# Side-chain variants of a nanobody designed against a ribonuclease P protein

The binder in this series covers a surface of the Hyphomicrobiales ribonuclease P protein component where a loop near the amino terminus, a strand and an arginine-rich helix come together. It is a nanobody, whose three variable loops are CDR1, CDR2 and CDR3. All structures and binding effects here come from computational prediction and scoring, and none is measured.

Target sequence: MNKPKQILRLRKRAEFLALRNGEKRRGPLFLLEVRERTEEESQTAKIGEKPRAGFTVTKKNGNAVIRNRIRRRLREAVRCHAGRDMAPSTDYVIVAREQALTAPFSRLTEELSRRIKAKGERRGDGKRRTERPESGPVNGK

Starting nanobody: QLQLVESGGGLVQAGGSMRLSCAASRNYDIEEIGWHRQAPGKQRELVAKIDWGLITYADSVKGRFTISRDNTKNTVYLQMNSLKVEDTAVYYCAASPSWVIHLYWGQGTQVTVSS

Here is the predicted structure of the unmutated complex.
């Protein structure tokens, strides 16, 4: 018997702001922000080890109708496909690019799954060639 | 915690009509609610849903099926008209509260359309 994977939603501004210091994984349709939660954060929010996903769609992406469509597409991509790859106790924010609206849905799901499964630059680039901004603000979008 | 209970399925002749109901437990802040179906040997497919007020239908049911939601927003209905043998399936209610990404599913109700 398989239980559906439970993925919670980031909804509070503070939750989104916490990911700005997290890892960035760039894709052609979005920027993915990733951050592992501390045990204290999970206990305070009473969410256990469940992953959380949030969506950032700014005014540059279009009017409210267009932005809601992008959010719905990203939610569906996470729910039906890419979310199965999300790690426990980890928060993800998907920052949409304009192309998230029009790309074929299969491409959107494939790109999300690829970036979710990616381990950032840790394995491919050894330790870190870019010097030591790890404890400071994270560059990128 | 969110529970969904379907009712209204059964046997109907082709060309007939049937109405399905799904009652959601408690007054949750439900963003998305609707119906999916699974015919024997086939993948589960969306039939109709209400998502932030936007109603979506599968192409195969447009003009024949109507989804609606009562004033309490705890019950959703699927009115199925002009039924075809191809509509035979287990119909599942599905819903998502605003604080989760995943869908919760009902137990399913069998709809059988005989020729």
């Amino acid at each position: 018997m398989n239980k559906p994977k439970q993925i919670l939603r980031l909804r509070k501004r503070a939750e989104f702001l916490a990911l700005r210091n997290g890892e960035k994984r760039r894709g052609p349709l979005f920027l993915l922000e990733v951050r592992e939660r501390t045990e204290e954060e999970s206990q305070t929010a009473k969410i256990g080890e469940k992953p959380r996903a949030g969506f950032t769609v700014t005014k540059k992406n279009g009017n409210a109708v267009i932005r809601n469509r992008i959010r719905r597409r990203l939610r569906e991509a996470v729910r039906c496909h890419a979310g199965r790859d999300m790690a426990p106790s980890t928060d993800y924010v998907i920052v949409a690019r304009e192309q998230a609206l029009t790309a074929p849905f299969s491409r959107l799901t494939e790109e999300l799954s690829r970036r979710i499964k990616a381990k950032g630059e840790r394995r491919g680039d050894g330790k870190r060639r870019t010097e030591r901004p790890e404890s400071g603000p994270v560059n990128g979008k | 915690q969110l529970q969904l209970v379907e009712s209204g399925g059964g046997l109907v002749q082709a060309g007939g009509s049937m109405r399905l109901s799904c009652a959601a437990s408690r007054n949750y802040d439900i963003e998305e609610i609707g119906w999916h179906r699974q015919a024997p040997g086939k993948q589960r497919e969306l039939v109709a849903k209400i998502d932030w007020g936007l109603i979506t239908y599968a192409d195969s049911v447009k003009g024949r099926f109507t989804i609606s939601r009562d004033n309490t927003k705890n019950t959703v209905y699927l009115q199925m008209n002009s039924l075809k043998v191809e509509d035979t399936a287990v119909y599942y209610c599905a819903a998502s509260p605003s604080w989760v990404i995943h869908l919760y599913w009902g137990q399913g109700t069998q709809v059988t359309v005989s020729s």

Residues are numbered sequentially along each chain, without an antibody scheme. Each design mutates the best nanobody so far, the incumbent, and is compared with it. The first incumbent is the starting sequence, which cannot be placed reliably on the target.

(1) The CDR3 mutations p.Trp99Pro and p.Ile101Phe are together predicted to weaken binding. Proline restricts the loop and removes a backbone hydrogen-bond donor, while phenylalanine adds bulk. Neither this design nor its parent docks convincingly, so contacts cannot explain the difference.

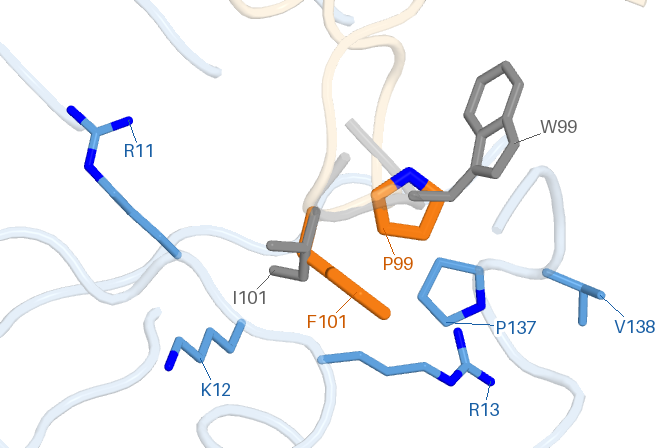
Mutations p.Trp99Pro and p.Ile101Phe (old side chains gray, new orange) appear with target Arg11, Lys12, Arg13, Pro137 and Val138 (blue), the old binder superposed on the new pose. These views use one predicted model apiece and draw its polar contacts as dashes; the text goes by what most predictions agree on, which may be fewer bonds.

(2) Combining p.Asp51Thr in CDR2 with p.Ser98Arg in CDR3 gives a design that is inferior by the score. Both make the binder more positive, which may suit a basic target poorly, but the binding mode remains too uncertain to confirm this. The starting sequence stays the incumbent.

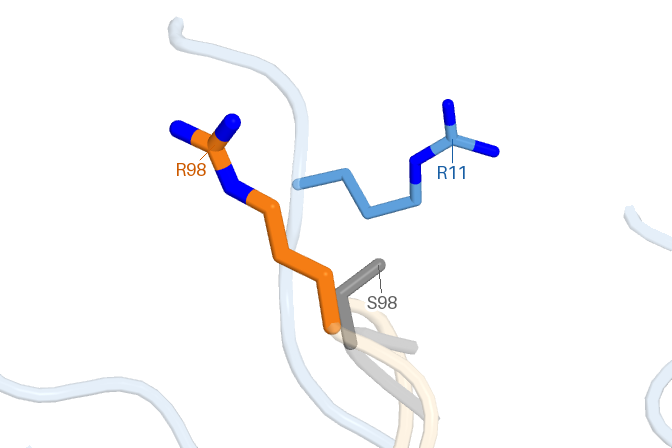
Mutation p.Ser98Arg is shown with target Arg11.

(3) On its own, p.Ser96Glu in CDR3 is expected to enhance affinity greatly. Whereas the serine parent has no dependable placement, the new design docks with Glu96 forming salt bridges to Arg75 and Arg79 of the target helix and resting against Arg79. These arginines lie about one helical turn apart, and a carboxylate reaching both plausibly anchors the loop. This design becomes the incumbent.

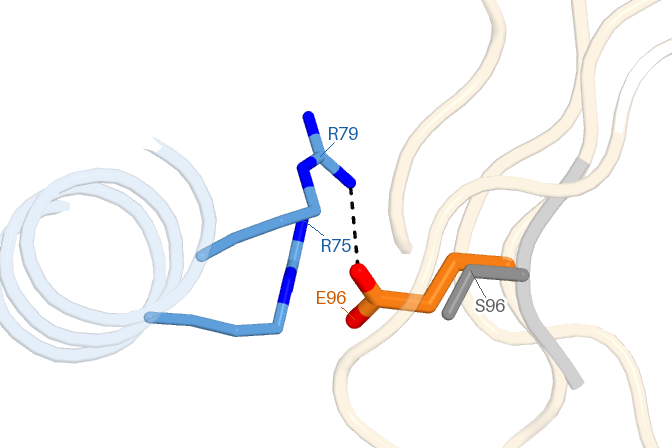
Mutation p.Ser96Glu is shown with target Arg75 and Arg79.

(4) With p.Trp52Gly and p.Leu54Glu, both in CDR2, the design is far superior by the score. Trp52 only grazes target Asn68, Arg71 and Arg75, and the glycine replacing it makes no persistent contact. Leu54 lies against target Arg72; glutamate preserves that contact and adds salt bridges to target Arg69 and Arg72. Binder Ile101 also comes to touch target Arg75. Better charge pairing and removal of a poorly used ring may both contribute, and their effects are not separated. Both mutations join Glu96 in the incumbent.

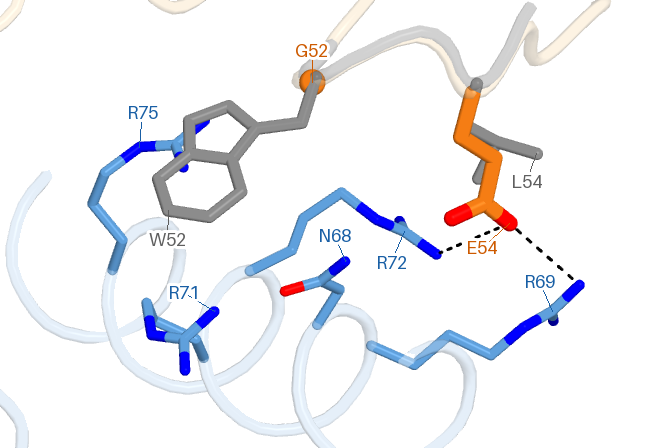
Mutations p.Trp52Gly and p.Leu54Glu appear with target Asn68, Arg69, Arg71, Arg72 and Arg75.

(5) Pairing p.Glu31Leu in CDR1 with p.Ile101Val in CDR3 is expected to reduce affinity. Leu31 still touches target Arg75 but cannot reproduce the glutamate's salt bridges to Arg9 and Arg75. Ile101 sits among target Ile7, Arg9, Phe55, Arg75, Val78 and Arg79, with a main-chain hydrogen bond to Ile7. The shorter valine keeps that bond but no longer reaches Arg9 or Arg75. Either loss could be responsible, and new packing of binder Glu96 against target Arg75 does not compensate.

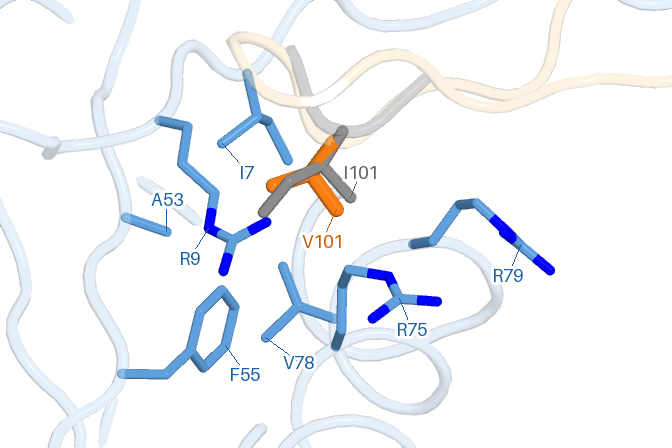
Mutation p.Ile101Val appears with target Ile7, Arg9, Ala53, Phe55, Arg75, Val78 and Arg79.

(6) The single mutation p.Ile101Asp is predicted to weaken binding severely. The complex no longer has a trustworthy arrangement. Although the isoleucine touches arginines, it also meets the nonpolar target residues Ile7, Phe55 and Val78, among which a short, charged side chain would probably be costly to bury.

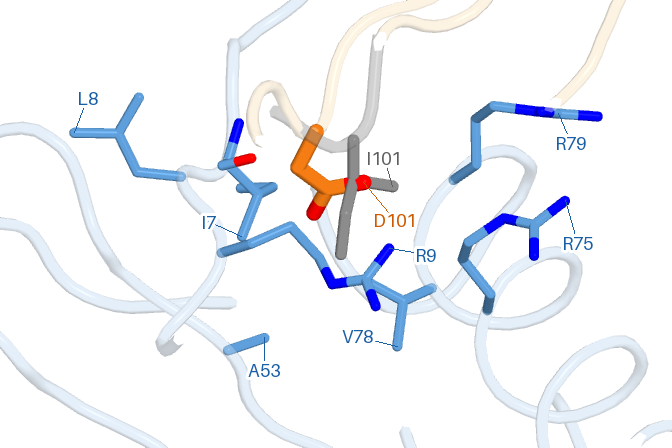
The p.Ile101Asp variant is superposed on the earlier pose, with target residues including Ile7, Leu8, Val78 and Arg79.

(7) A design carrying p.Glu32Tyr in CDR1 is inferior by the score. Glu32 pairs with target Arg75 and Arg79, whereas tyrosine merely brushes Arg75. Binder Leu103 also loses its contact with target Arg79. Binder Lys49 is no longer close to that like-charged arginine, but any relief appears too small to offset the missing salt bridges.

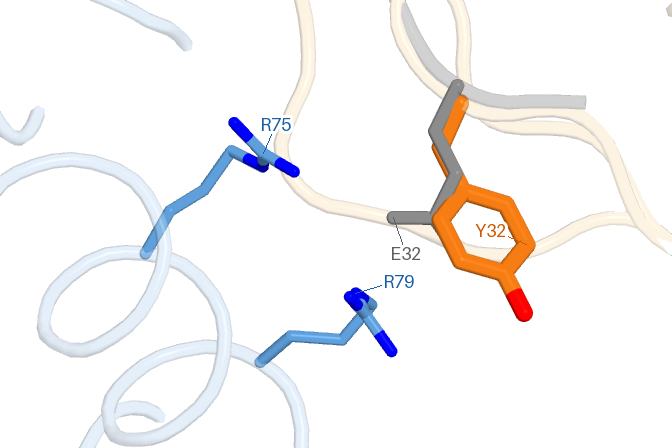
Mutation p.Glu32Tyr is shown with target Arg75 and Arg79.

(8) In CDR2, p.Lys49Pro is expected to reduce affinity. Lys49 forms a salt bridge with target Glu76 while lying near the positive Arg79; proline has neither interaction and only skims target Arg72. The interface also rearranges. Binder Asp29 gains a salt bridge to target Arg11, and binder Asp51 gains one to Arg72 along with a backbone hydrogen bond to Asn68. Against this, binder Glu32, Glu54 and Ile101 lose target Arg79, Arg72 and Arg75, respectively. The cost may reflect backbone distortion by proline as well as the lost charge pair.

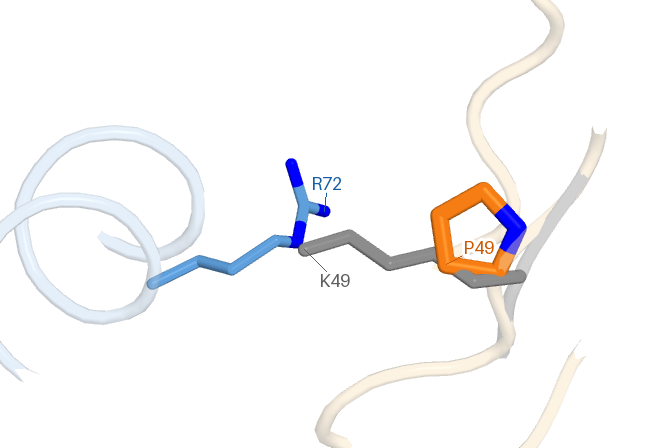
Mutation p.Lys49Pro appears with target Arg72, the old binder superposed on the new pose.

(9) Introducing p.Trp99Tyr into CDR3 leaves predicted binding essentially unchanged. Tyrosine gives up the tryptophan's packing against target Arg11 but retains the main-chain hydrogen bond with target Arg9. This suggests that the backbone matters more here than the particular ring. The incumbent keeps Trp99.

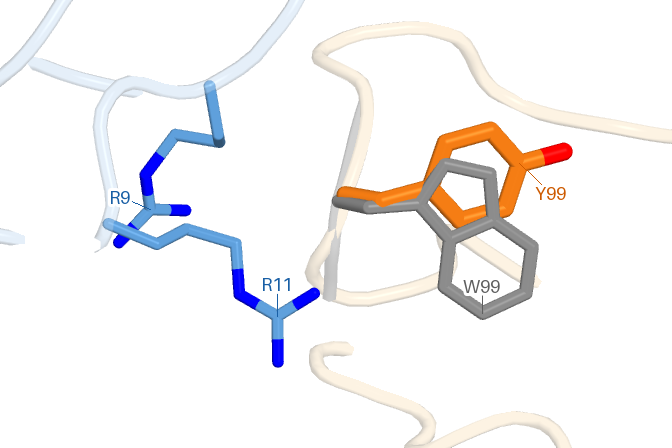
Mutation p.Trp99Tyr is shown with target Arg9 and Arg11.

(10) Two CDR3 mutations, p.Trp99Leu and p.Ile101Leu, are jointly predicted to weaken binding. Leu99 preserves the tryptophan's contacts. Leu101 keeps target Ile7, Phe55 and Arg75 but loses Arg9, Val78 and Arg79, and binder His102 parts from target Gln6. New bonds from binder Glu31 and Ser98 to target Arg11 do not make up the difference. The contacts point toward a poorer fit of leucine's branching at position 101, although that mutation is not isolated.

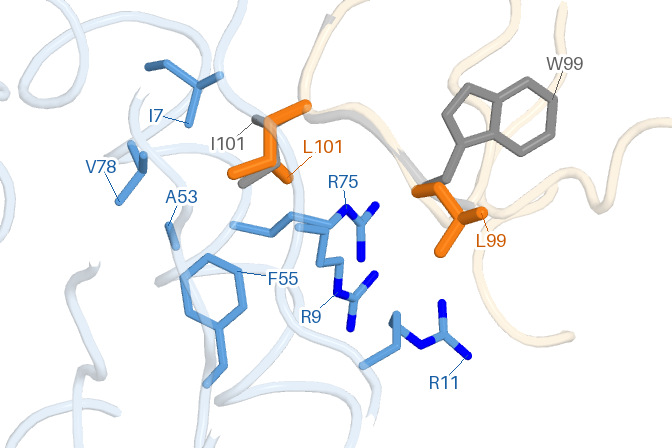
Mutations p.Trp99Leu and p.Ile101Leu appear with target residues including Ile7, Arg9, Arg11, Phe55 and Val78.

(11) The CDR3 mutation p.Glu96Gln yields a design inferior by the score. Glutamine still reaches target Arg75 and Arg79, but through hydrogen bonds in place of salt bridges. Nearby, binder Glu31 disengages from Arg75 and binder Lys49 brings its positive charge close to it. Binder Val100 loses target Gln6, while Ile101 gains a backbone hydrogen bond to target Arg79. Because glutamine and glutamate are almost the same shape, the comparison suggests that the charge itself matters.

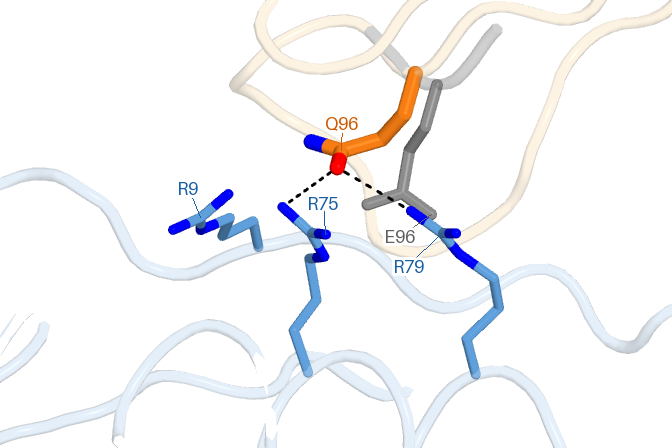
Mutation p.Glu96Gln is shown with target Arg9, Arg75 and Arg79.

(12) Together, p.Asp51Ser in CDR2 and p.Ile101Tyr in CDR3 are expected to reduce affinity sharply. Asp51 lies against target Arg72 and pairs with Arg75, while serine offers only a hydrogen bond to Arg75. Tyr101 retains the isoleucine's partners, adds target Leu8 and Ala53, and hydrogen-bonds to the Ala53 backbone, though binder His102 loses target Gln6. The missing salt bridge may contribute, but this design alone cannot apportion the loss.

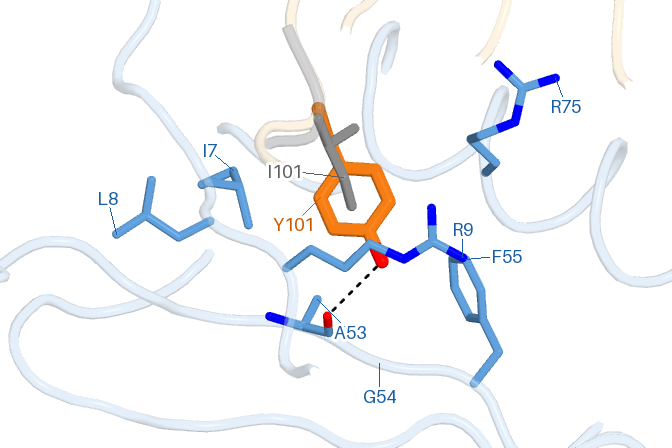
Mutation p.Ile101Tyr appears with target Ile7, Leu8, Arg9, Ala53, Gly54, Phe55 and Arg75.

(13) The design with p.Ile101Trp and p.Leu103Asp, both in CDR3, is far inferior by the score. No reliable complex emerges. Tryptophan may be too large for the space that isoleucine fills, and aspartate removes the nonpolar side chain that Leu103 lays against target Arg79. Both explanations remain conjectures.

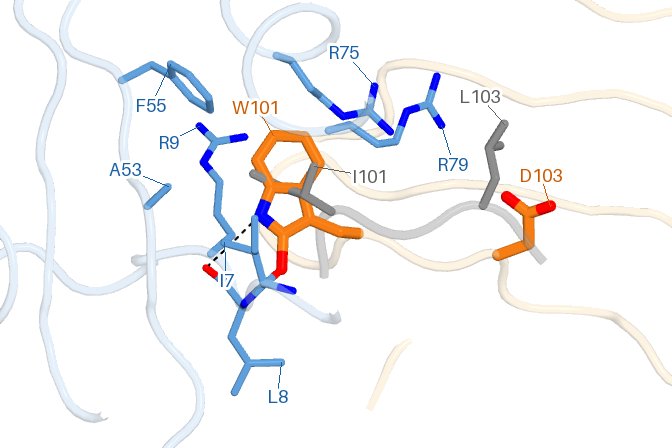
Mutations p.Ile101Trp and p.Leu103Asp appear with target residues including Ile7, Phe55, Arg75 and Arg79.

(14) With p.Thr56Asp in CDR2 and p.Trp99Asp in CDR3, expected affinity stays about level. Thr56 has no lasting target contact, whereas Asp56 forms a salt bridge with target Arg72. Asp99 keeps the main-chain bond to target Arg9 without packing against Arg11, and binder Val100 and Ile101 lose target Leu8 and Arg75, respectively. Gains and losses may cancel, or another acid may add little at an arginine already paired with binder Glu54. Neither mutation is carried forward.

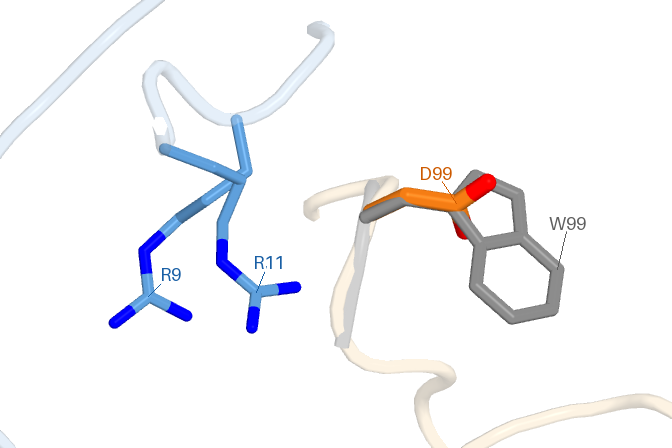
Mutation p.Trp99Asp is shown with target Arg9 and Arg11.

(15) Applying p.Ser98Trp and p.Ile101Ser to CDR3 is predicted to weaken binding greatly. The binder's placement becomes uncertain. In the incumbent, Ser98 hydrogen-bonds to target Arg11 and Ile101 fills a partly nonpolar pocket. Crowding at the first position or a small polar residue at the second could each account for the result.

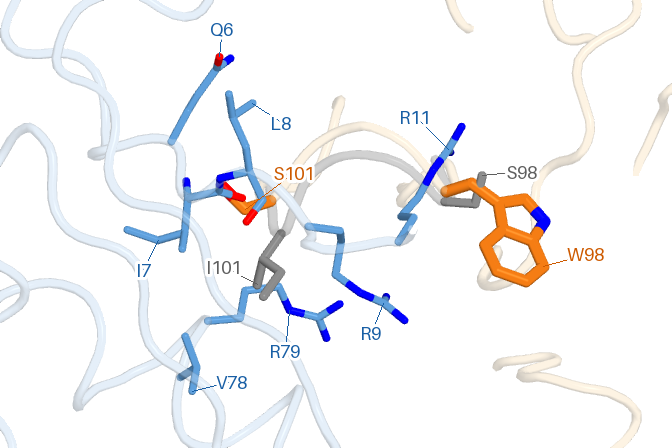
The variant with p.Ser98Trp and p.Ile101Ser is superposed on the earlier pose, with target residues including Ile7, Arg9, Arg11 and Val78.

(16) The CDR3 pair p.Glu96Pro and p.Ile101Trp is markedly inferior by the score, and it produces no credible docking geometry. Proline cannot supply the salt bridges from Glu96 to target Arg75 and Arg79, and tryptophan again puts a large ring in place of isoleucine. Since tryptophan is accompanied by another mutation both here and in design 13, its own share is unknown.

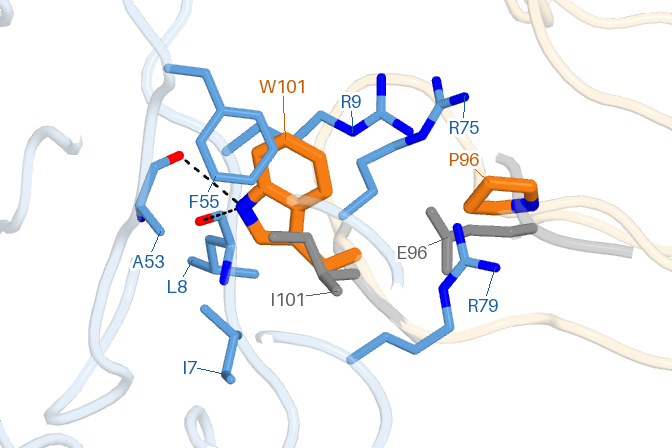
Mutations p.Glu96Pro and p.Ile101Trp appear with target residues including Ile7, Phe55, Arg75 and Arg79.

(17) Alone, p.Val100Tyr in CDR3 is expected to reduce affinity. Tyrosine touches target Gln6 and Leu8 just as valine does, but its neighbours fare differently. Binder His102 loses its packing against Gln6, Tyr104 its hydrogen bond to the same residue, and Ile101 its contact with target Arg75. The larger side chain probably disturbs how CDR3 lies along the target loop.

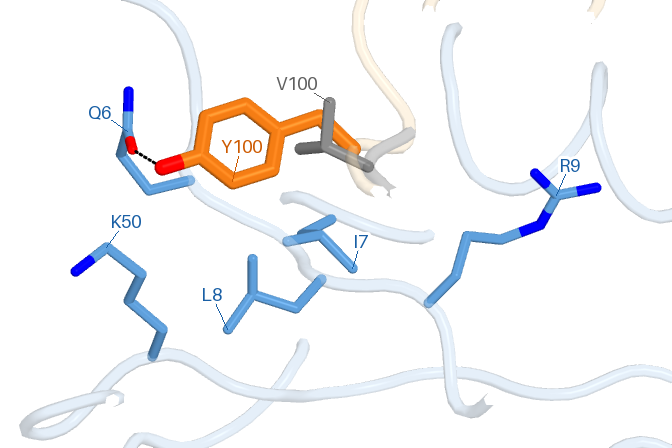
Mutation p.Val100Tyr appears with target Gln6, Ile7, Leu8, Arg9 and Lys50.

(18) Made singly, p.Ile101Tyr is predicted to weaken binding by a wide margin. As in design 12, tyrosine keeps the isoleucine's contacts, extends to target Leu8 and Ala53, and hydrogen-bonds to the Ala53 backbone. Binder Glu96 and Trp99 gain packing against target Arg75 and Leu8, respectively, while His102 loses target Gln6. These contacts do not explain so large a decline, though strain from fitting the ring is possible. The tyrosine is thus sufficient for a large loss even with Asp51 intact.

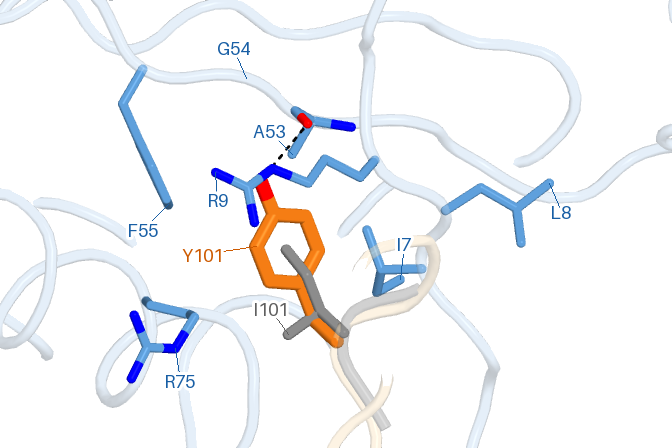
Mutation p.Ile101Tyr is shown with target Ile7, Leu8, Arg9, Ala53, Gly54, Phe55 and Arg75.

The best of the series is design 4, which carries p.Trp52Gly, p.Leu54Glu and p.Ser96Glu. It is far superior to the starting nanobody by the score, and its interface is predicted with moderate confidence.

Final nanobody: QLQLVESGGGLVQAGGSMRLSCAASRNYDIEEIGWHRQAPGKQRELVAKIDGGEITYADSVKGRFTISRDNTKNTVYLQMNSLKVEDTAVYYCAAEPSWVIHLYWGQGTQVTVSS

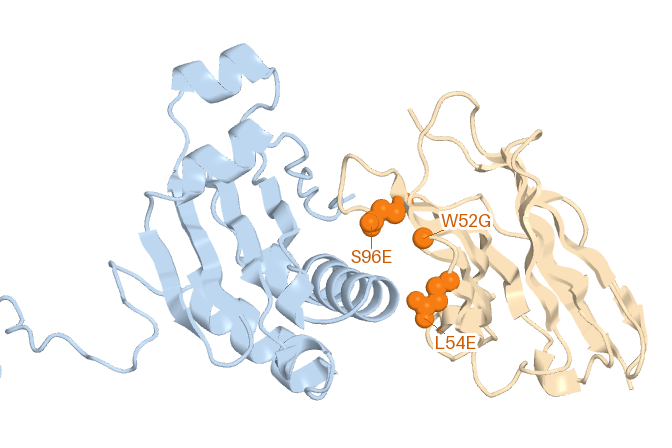
The whole final complex shows the target in pale blue and the binder in pale orange, with side chains that differ from the start as orange spheres.

Against this target, the predictions favor acidic side chains facing the arginines of the helix. Binder Glu96 and Glu32 each bridge target Arg75 and Arg79, and single replacements support both. Glu31, Asp51 and Glu54 extend the network, although their evidence, like that for Gly52, comes from paired mutations. Placement appears to count for more than net charge, since adding acids at binder positions 56 and 99 together brings no predicted gain.

The predictions also favor a CDR3 that runs along the target's amino-terminal loop, with main-chain bonds from binder positions 99 and 101 to target Arg9 and Ile7. Position 101 prefers isoleucine, lodged between loop, strand and helix: every design replacing it ranks lower, and aspartate or tyrosine alone is very costly. Position 99 accepts tyrosine as readily as tryptophan, whereas position 100 prefers compact valine to tyrosine. The changes to avoid, by these predictions, are neutralizing the paired acids, exchanging Lys49 for proline, and putting a charge or an aromatic ring at position 101, even when the ring makes additional contacts.